Client: The target is holo-ACP synthase from Neisseriaceae.

Target sequence: MIYGIGTDLVRIDRIAKMCKSYGGNAVAKKILSRVEALEWPSATNPVTFLAKRFAAKEAFAKAVHTGLRSPVTLRHIGIGHNALGRPEFILEKPLAQWIEEKNIGSIHLSLSDEDNHIIAFVVAEYAK

Starting nanobody, numbered sequentially like the target: EVQLVESGGGLVQPGGSLRLSCVGSGRLDSSYTNGWYRQAPGQEPEFLARIDTGGSTNYADSVKGRFTISRDLAKSTVYLQMDYLKPEDTAVYYCNAINYRLRYVAWGQGTQVTVSS

Predicted structure:
Amino acid sequence: MIYGIGTDLVRIDRIAKMCKSYGGNAVAKKILSRVEALEWPSATNPVTFLAKRFAAKEAFAKAVHTGLRSPVTLRHIGIGHNALGRPEFILEKPLAQWIEEKNIGSIHLSLSDEDNHIIAFVVAEYAK
Amino acid sequence: EVQLVESGGGLVQPGGSLRLSCVGSGRLDSSYTNGWYRQAPGQEPEFLARIDTGGSTNYADSVKGRFTISRDLAKSTVYLQMDYLKPEDTAVYYCNAINYRLRYVAWGQGTQVTVSS
């Protein structure tokens, strides 16, 4: 049974403007979780790297019905890749605990990009 | 849910060795990817070593040949053997455990390593 759905559409230029205004590392520090920070220095397309993660985290926050409000924060929501190379959420402890308390089970992520746009789509299911 | 506690840090002279341990309170089984990273004050975190679910290891170029990651799943413990330590290795060292099936990451609180004469 579906707990919630979230979608977010982000212009890559918006993220580029933020990086120009505040510096790329400063923007990364605000957007990225600890897991993602390990990947950040080797990102071949830094702006797109940030844009995809920002879109995914906004969509996550909508799917769980809170928006970005503690414990549902940019730093608690991580995106990693599983053994098959698919992007998947990797949650910091406070958020993982909150997800369990809300009886939320599987949380699915899909990303697509075209030209200057990223779309993220998240489906959260109730726990069994 | 696993909680991680690092130990084995301390003060060591240049050229010395330390073995860091990271003990999991739950069962760290082969479904976890384990890693070590470090962070010096005012710097970005630096990846050091990872051991994947299949036992394959990966190292950062800065520590290749000097650091060795291993784990003892029966003891729920991950190790980082650090040899030929340099003053540049001074940092707080953290371990982690990522379970992709559970979509969960656990971090230790860190252990200080200081390399100084």
């Amino acid at each position: 049974m579906i707990y919630g759905i979230g979608t977010d559409l982000v212009r890559i230029d918006r993220i580029a403007k933020m990086c120009k205004s505040y510096g790329g590392n400063a923007v990364a520090k605000k957007i990225l979780s600890r897991v993602e920070a390990l990947e950040w220095p080797s990102a071949t397309n830094p702006v797109t790297f940030l844009a995809k993660r920002f879109a995914a985290k906004e969509a996550f926050a909508k799917a769980v019905h809170t928006g970005l409000r503690s414990p549902v924060t940019l730093r608690h929501i991580g995106i990693g890749h599983n053994a098959l190379g698919r992007p998947e959420f990797i949650l910091e402890k406070p958020l993982a605990q909150w997800i369990e308390e809300k009886n939320i089970g599987s949380i699915h992520l899909s990303l697509s990009d075209e030209d200057n746009h990223i779309i993220a789509f998240v489906v959260a299911e109730y726990a069994k | 849910e696993v909680q991680l506690v690092e130990s084995g840090g301390g003060l060591v002279q240049p050229g010395g060795s330390l073995r860091l341990s990271c003990v999991g309170s739950g069962r760290l089984d082969s479904s976890y990817t384990n890693g070590w990273y470090r962070q010096a004050p005012g710097q970005e975190p630096e990846f050091l070593a990872r051991i994947d679910t299949g036992g394959s290891t990966n190292y950062a170029d800065s520590v290749k040949g000097r650091f060795t990651i291993s784990r003892d799943l029966a003891k729920s413990t991950v190790y980082l053997q650090m040899d030929y330590l340099k003053p540049e290795d001074t940092a707080v060292y953290y371990c982690n455990a990522i379970n992709y099936r559970l979509r969960y990451v656990a971090w230790g609180q860190g252990t200080q390593v200081t390399v100084s004469s």

Consultant: All the structures and outcomes here are computed predictions, and none is an experimental measurement.

Client: Is Y104W, in the binder's CDR3, better, worse or the same as the starting design for binding?

Consultant: About the same, by prediction. The starting design has no reliable pose on the target, and exchanging one large aromatic ring for another does not supply one. The start remains the working design.

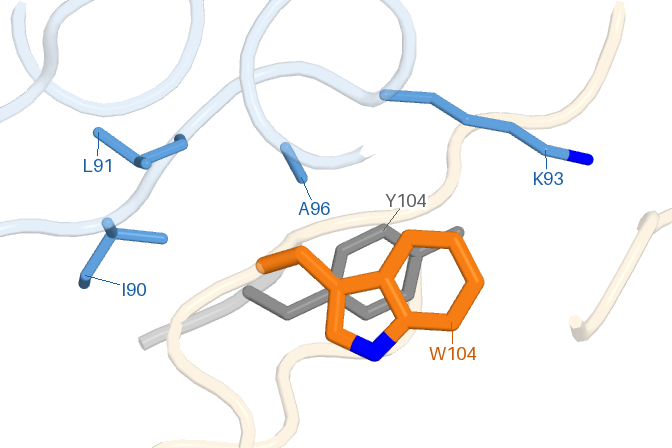
Y104W near target Ile90, Leu91, Lys93 and Ala96, with the old side chain gray, the new one orange and target residues blue. Each close-up shows one of several predicted models, with close polar atoms joined by dashes; the text goes by what most predictions agree on, which may be fewer bonds.

Client: Is Y104E likely to strengthen binding?

Consultant: Yes, likely. The binder now settles into a credible pose, with Glu104 just brushing target Ile90, Leu91 and Ala96. Such light contacts hardly explain the gain, though a flexible, polar side chain may fit this spot more easily than a ring. Y104E enters the working design.

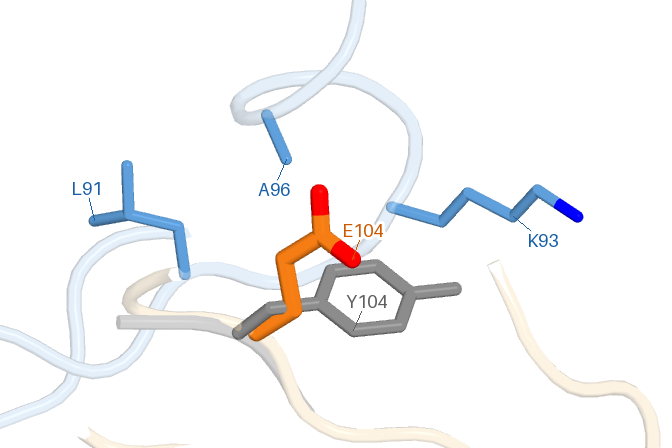
Y104E with target Leu91, Lys93 and Ala96.

Client: If Y100D were made, also in CDR3, would binding suffer?

Consultant: Yes, predicted binding suffers badly. Binder Tyr100 lies against target Gly80, His81, Glu88 and Ile90, and hydrogen bonds to the His81 backbone. With aspartate, no dependable pose remains. It probably covers too little of these strands, and it would bring a negative charge close to Glu88.

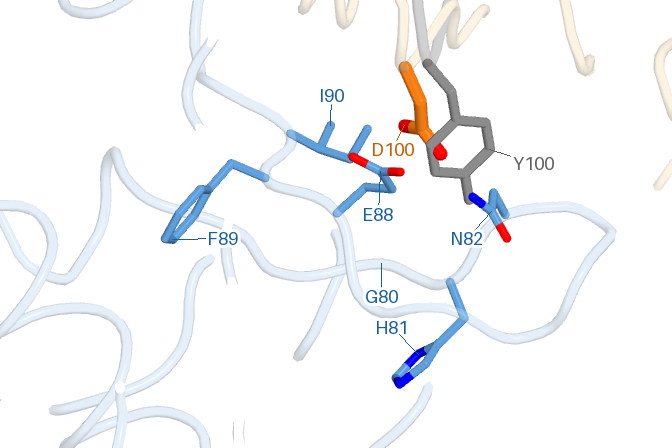
Y100D overlaid on the working design's pose, near target His81, Glu88 and Ile90.

Client: What happens to binding in the E104P variant?

Consultant: It likely falls sharply. The light contacts of binder Glu104 give way to an uncertain placement of the whole nanobody. Proline restricts the backbone, which may disturb neighbouring Arg103, a binder residue that forms a backbone-to-backbone hydrogen bond with target Leu91.

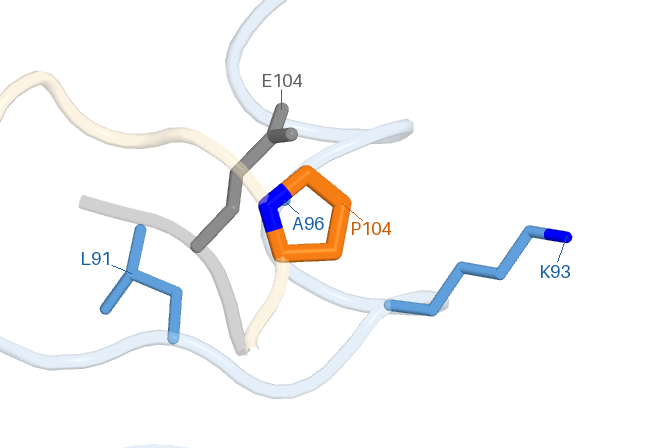
E104P beside target Leu91, Lys93 and Ala96.

Client: Does combining N96S and E104D in CDR3 damage the interface?

Consultant: Yes, binding likely suffers a great deal. Binder Asn96 only grazes target Leu38, and Glu104 is similarly peripheral, yet shortening both leaves no convincing pose. Those contacts do not account for so large a loss, and neither mutation can be blamed individually. Keeping a negative charge at 104 is not enough in this pair.

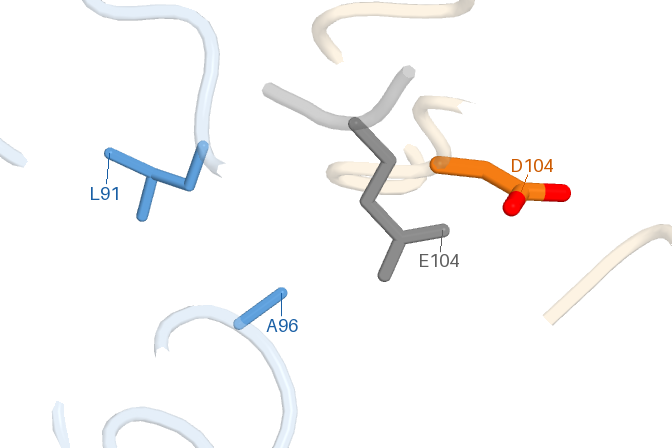
E104D, from the N96S and E104D variant, overlaid on the working design's pose near target Leu91 and Ala96.

Client: How would you characterise the impact of N96D with Y100D on the bound state?

Consultant: The modelled bound state is strongly destabilised. The binder gives up the Tyr100 ring and its hydrogen bond to target His81, and has no clear placement. Y100D does this alone, so all we learn about N96D, near target Leu38, is that it offers no rescue.

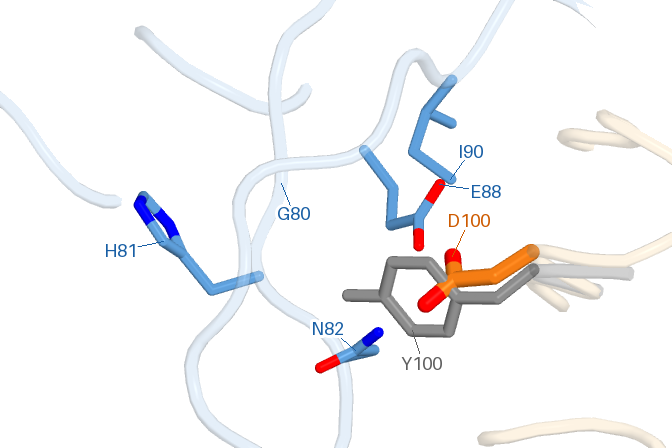
Y100D, from the N96D and Y100D variant, overlaid on the working design's pose near target His81, Glu88 and Ile90.

Client: Is R103W, in CDR3, better, worse or the same as the working design?

Consultant: Much worse, by prediction. Besides pairing its backbone with target Leu91, binder Arg103 hydrogen bonds to the backbone of target Gly105 and rests against Ile107. Tryptophan yields no trustworthy pose, perhaps because a broad, rigid ring cannot follow the path of a slender chain.

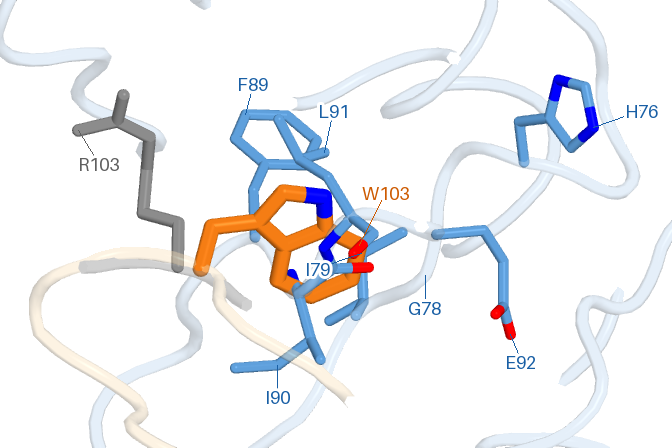
R103W overlaid on the working design's pose, near target Phe89, Ile90 and Leu91.

Client: Is R103T likely to strengthen binding?

Consultant: No, it probably weakens it greatly. Again the pose becomes unreliable, so removing bulk is not sufficient. Threonine is polar, but it is short and branches next to the backbone, and it probably cannot reach target Gly105 or Ile107 as arginine does.

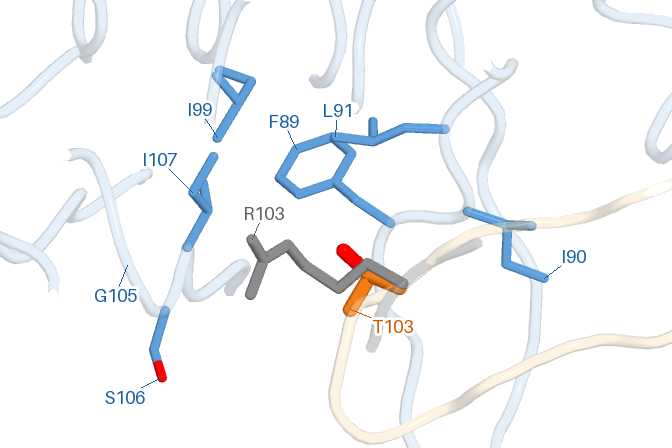
R103T with target Leu91, Gly105, Ser106 and Ile107.

Client: If Y100N were made, would binding suffer?

Consultant: Yes, a large loss is expected. Asparagine can hydrogen bond and is uncharged, yet the pose dissolves just as it does with aspartate. Repulsion from target Glu88 therefore cannot be the whole story. The ring's reach and flat surface seem to matter.

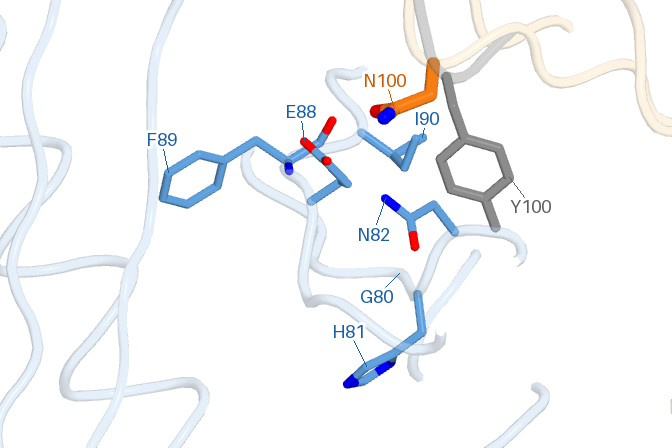
Y100N overlaid on the working design's pose, near target His81, Asn82 and Glu88.

Client: What happens to binding with Y100I?

Consultant: It likely drops steeply, and no firm pose emerges. Isoleucine is hydrophobic, but it has neither tyrosine's flat face nor a polar group to offer the backbone of target His81. Nonpolar bulk alone appears inadequate here.

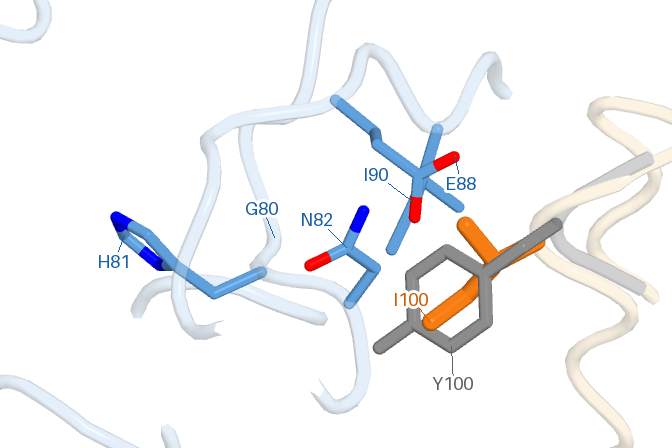
Y100I with target Gly80, His81, Glu88 and Ile90.

Client: Does I98L, another CDR3 mutation, damage the interface?

Consultant: Yes, binding likely suffers severely. Binder Ile98 sits against target Ile90, and with leucine the nanobody has no well-defined placement. The two side chains are the same size and branch differently, so the packing or the loop's shape may depend on that branch point. The contacts alone do not settle it.

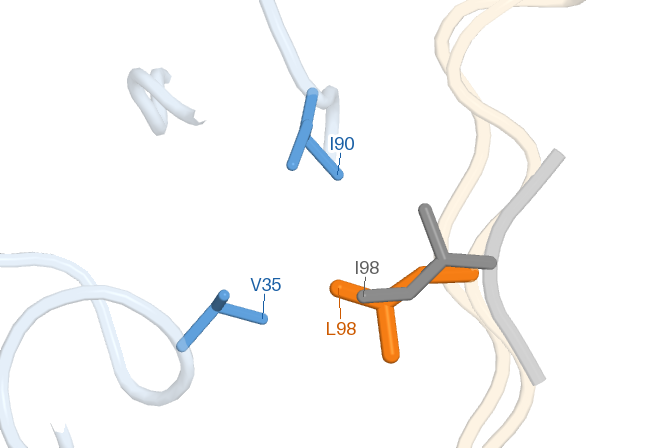
I98L near target Val35 and Ile90.

Client: How would you characterise the impact of R103Q on the bound state?

Consultant: The modelled bound state is greatly stabilised. Binder Gln103 keeps the backbone pairing with target Leu91 and the packing on Ile107, while its other hydrogen bond moves from the backbone of target Gly105 to that of Ile107. Binder Val105 also gains a backbone hydrogen bond with Leu91. Glutamine's length and amide tip plausibly let CDR3 lie more snugly along that strand. R103Q joins Y104E in the working design.

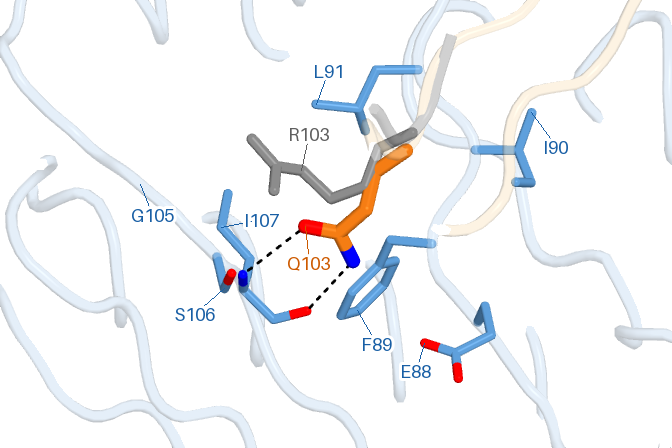
R103Q with target Leu91, Gly105, Ser106 and Ile107.

Client: On that working design, is Y100T better, worse or the same?

Consultant: Far worse, by prediction. Binder Tyr100 now touches target Asn82 along with its earlier partners, whereas threonine holds no lasting contact. Losses spread elsewhere: the hydrogen bond from binder Tyr37 to target Arg34, the salt bridge from binder Glu44 to target Lys29, and the packing of binder Ile98 on target Val35. Position 100 seems to help seat the entire nanobody.

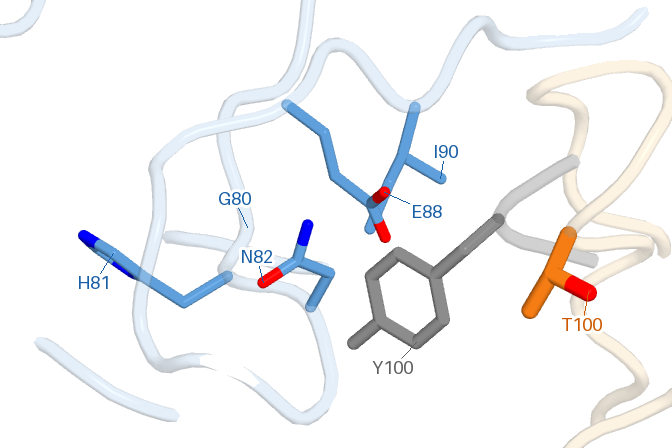
Y100T with target His81, Asn82, Glu88 and Ile90.

Client: With Gln103 in place, is Y100I likely to strengthen binding?

Consultant: No, it probably weakens it greatly. A pose survives this time, but binder Ile100 merely skims target Glu88, and the hydrogen bond to His81 is gone. Binder Glu44 also loses target Lys29, and binder Ile98 loses target Val35. The improved fit at 103 apparently cannot make up for the missing ring.

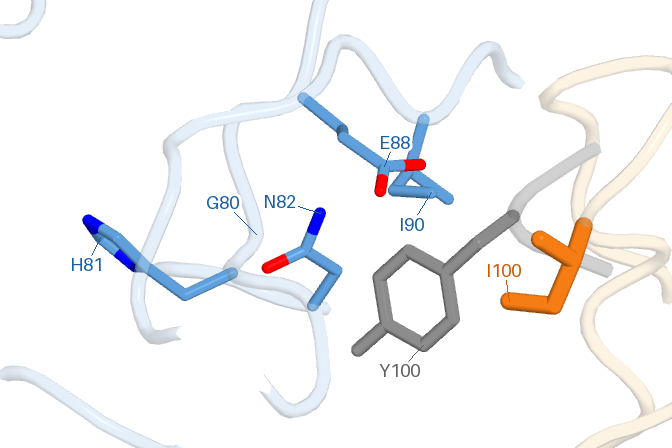
Y100I in the Gln103 design, with target His81, Asn82, Glu88 and Ile90.

Client: If Q103I were made, would binding suffer?

Consultant: Yes, predicted binding suffers heavily, and the pose is no longer dependable. Isoleucine might seem a natural partner for target Ile107, but its side chain cannot hydrogen bond to that residue's backbone. Like threonine, it also branches early. Taken together, the variants at 103 suggest a need for a long, slim chain with a polar end.

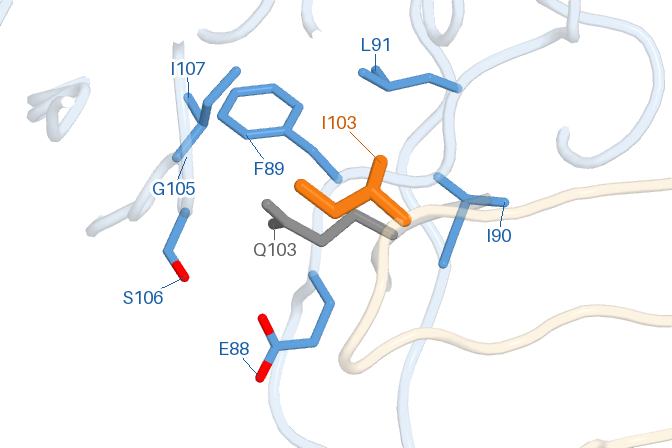
Q103I overlaid on the working design's pose, near target Leu91, Gly105 and Ile107.

Client: What happens to binding when G54R, in CDR2, is combined with Y100H?

Consultant: It likely goes up. Binder Gly54 has no stable contact, while Arg54 reaches target Ala83 in a loop and packs against it. Binder His100 trades tyrosine's broad contacts and its bond to His81 for packing and a hydrogen bond with target Glu88. Histidine keeps a flat ring and can donate a hydrogen bond, which plausibly suits an acidic partner.

Binder Ile98 loses target Val35 here too, so that contact appears dispensable. Because the mutations arrive together, neither can take sole credit. Both go into the working design.

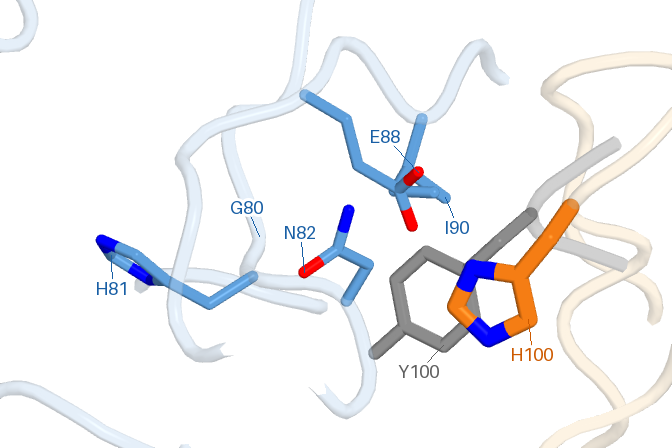
Y100H, from the G54R and Y100H variant, with target His81, Asn82, Glu88 and Ile90.

Client: Does H100T together with V105I, both in CDR3, damage the interface?

Consultant: Yes, binding likely suffers greatly. Binder Thr100 loses histidine's hold on target Glu88 and finds no steady replacement. Binder Ile105 does what valine does, packing against target Val35, Ile90 and Glu92 and pairing with the Leu91 backbone. That pattern and the earlier Y100T result point toward position 100, although V105I is never tested alone. The working design is unchanged.

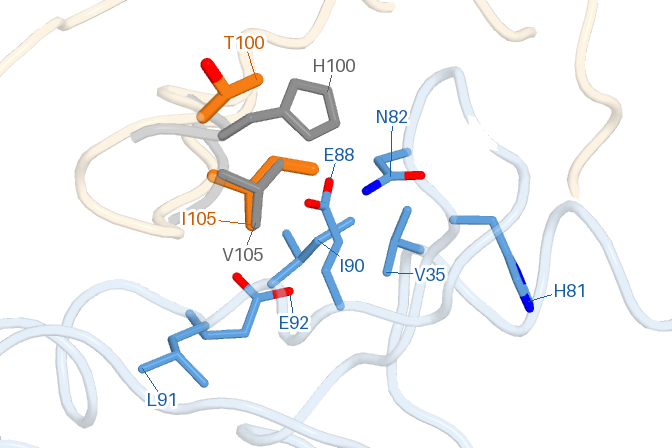
H100T and V105I with target Val35, Glu88, Ile90, Leu91 and Glu92.

Client: Which design comes out best overall?

Consultant: The one carrying G54R, Y100H, R103Q and Y104E. It has a confidently modelled interface and is predicted to bind far better than the start.

Its sequence is: EVQLVESGGGLVQPGGSLRLSCVGSGRLDSSYTNGWYRQAPGQEPEFLARIDTRGSTNYADSVKGRFTISRDLAKSTVYLQMDYLKPEDTAVYYCNAINHRLQEVAWGQGTQVTVSS

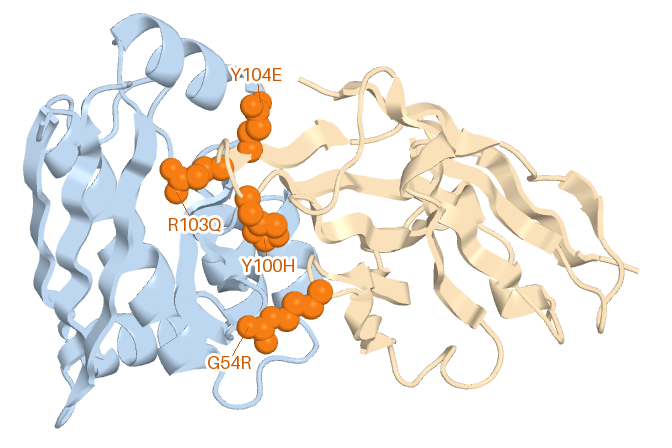
The final complex, with the target pale blue, the binder pale orange and side chains that differ from the start as orange spheres.

Client: What does this target want from a binder?

Consultant: The predictions favor a CDR3 that lies along the target's strand from Glu88 to Leu91, with the backbones of binder Gln103 and Val105 both hydrogen bonded to Leu91. At binder position 103 they favor an unbranched side chain with a polar tip, with glutamine ahead of arginine. At 100 they favor a ring that can hydrogen bond, either tyrosine or, alongside Arg54, histidine. Binder Ile98 and Val105 provide hydrophobic packing around target Ile90, and glutamate is the best residue tried at 104, where it ends up against target Ala96.

The framework completes the modelled interface. Binder Trp107 packs against target Arg34, Val35, Leu38 and Glu92, and hydrogen bonds to Glu92. Binder Tyr37 hydrogen bonds to target Arg34 and rests on Leu38, while binder Glu1 and Glu44 form salt bridges with target Lys93 and Lys29, respectively. No variant changes these positions, so their importance is inferred from contacts alone.

The predictions disfavor small or aliphatic residues at binder position 100, tryptophan or early branching at 103, proline or large aromatics at 104, and even the modest change from isoleucine to leucine at 98.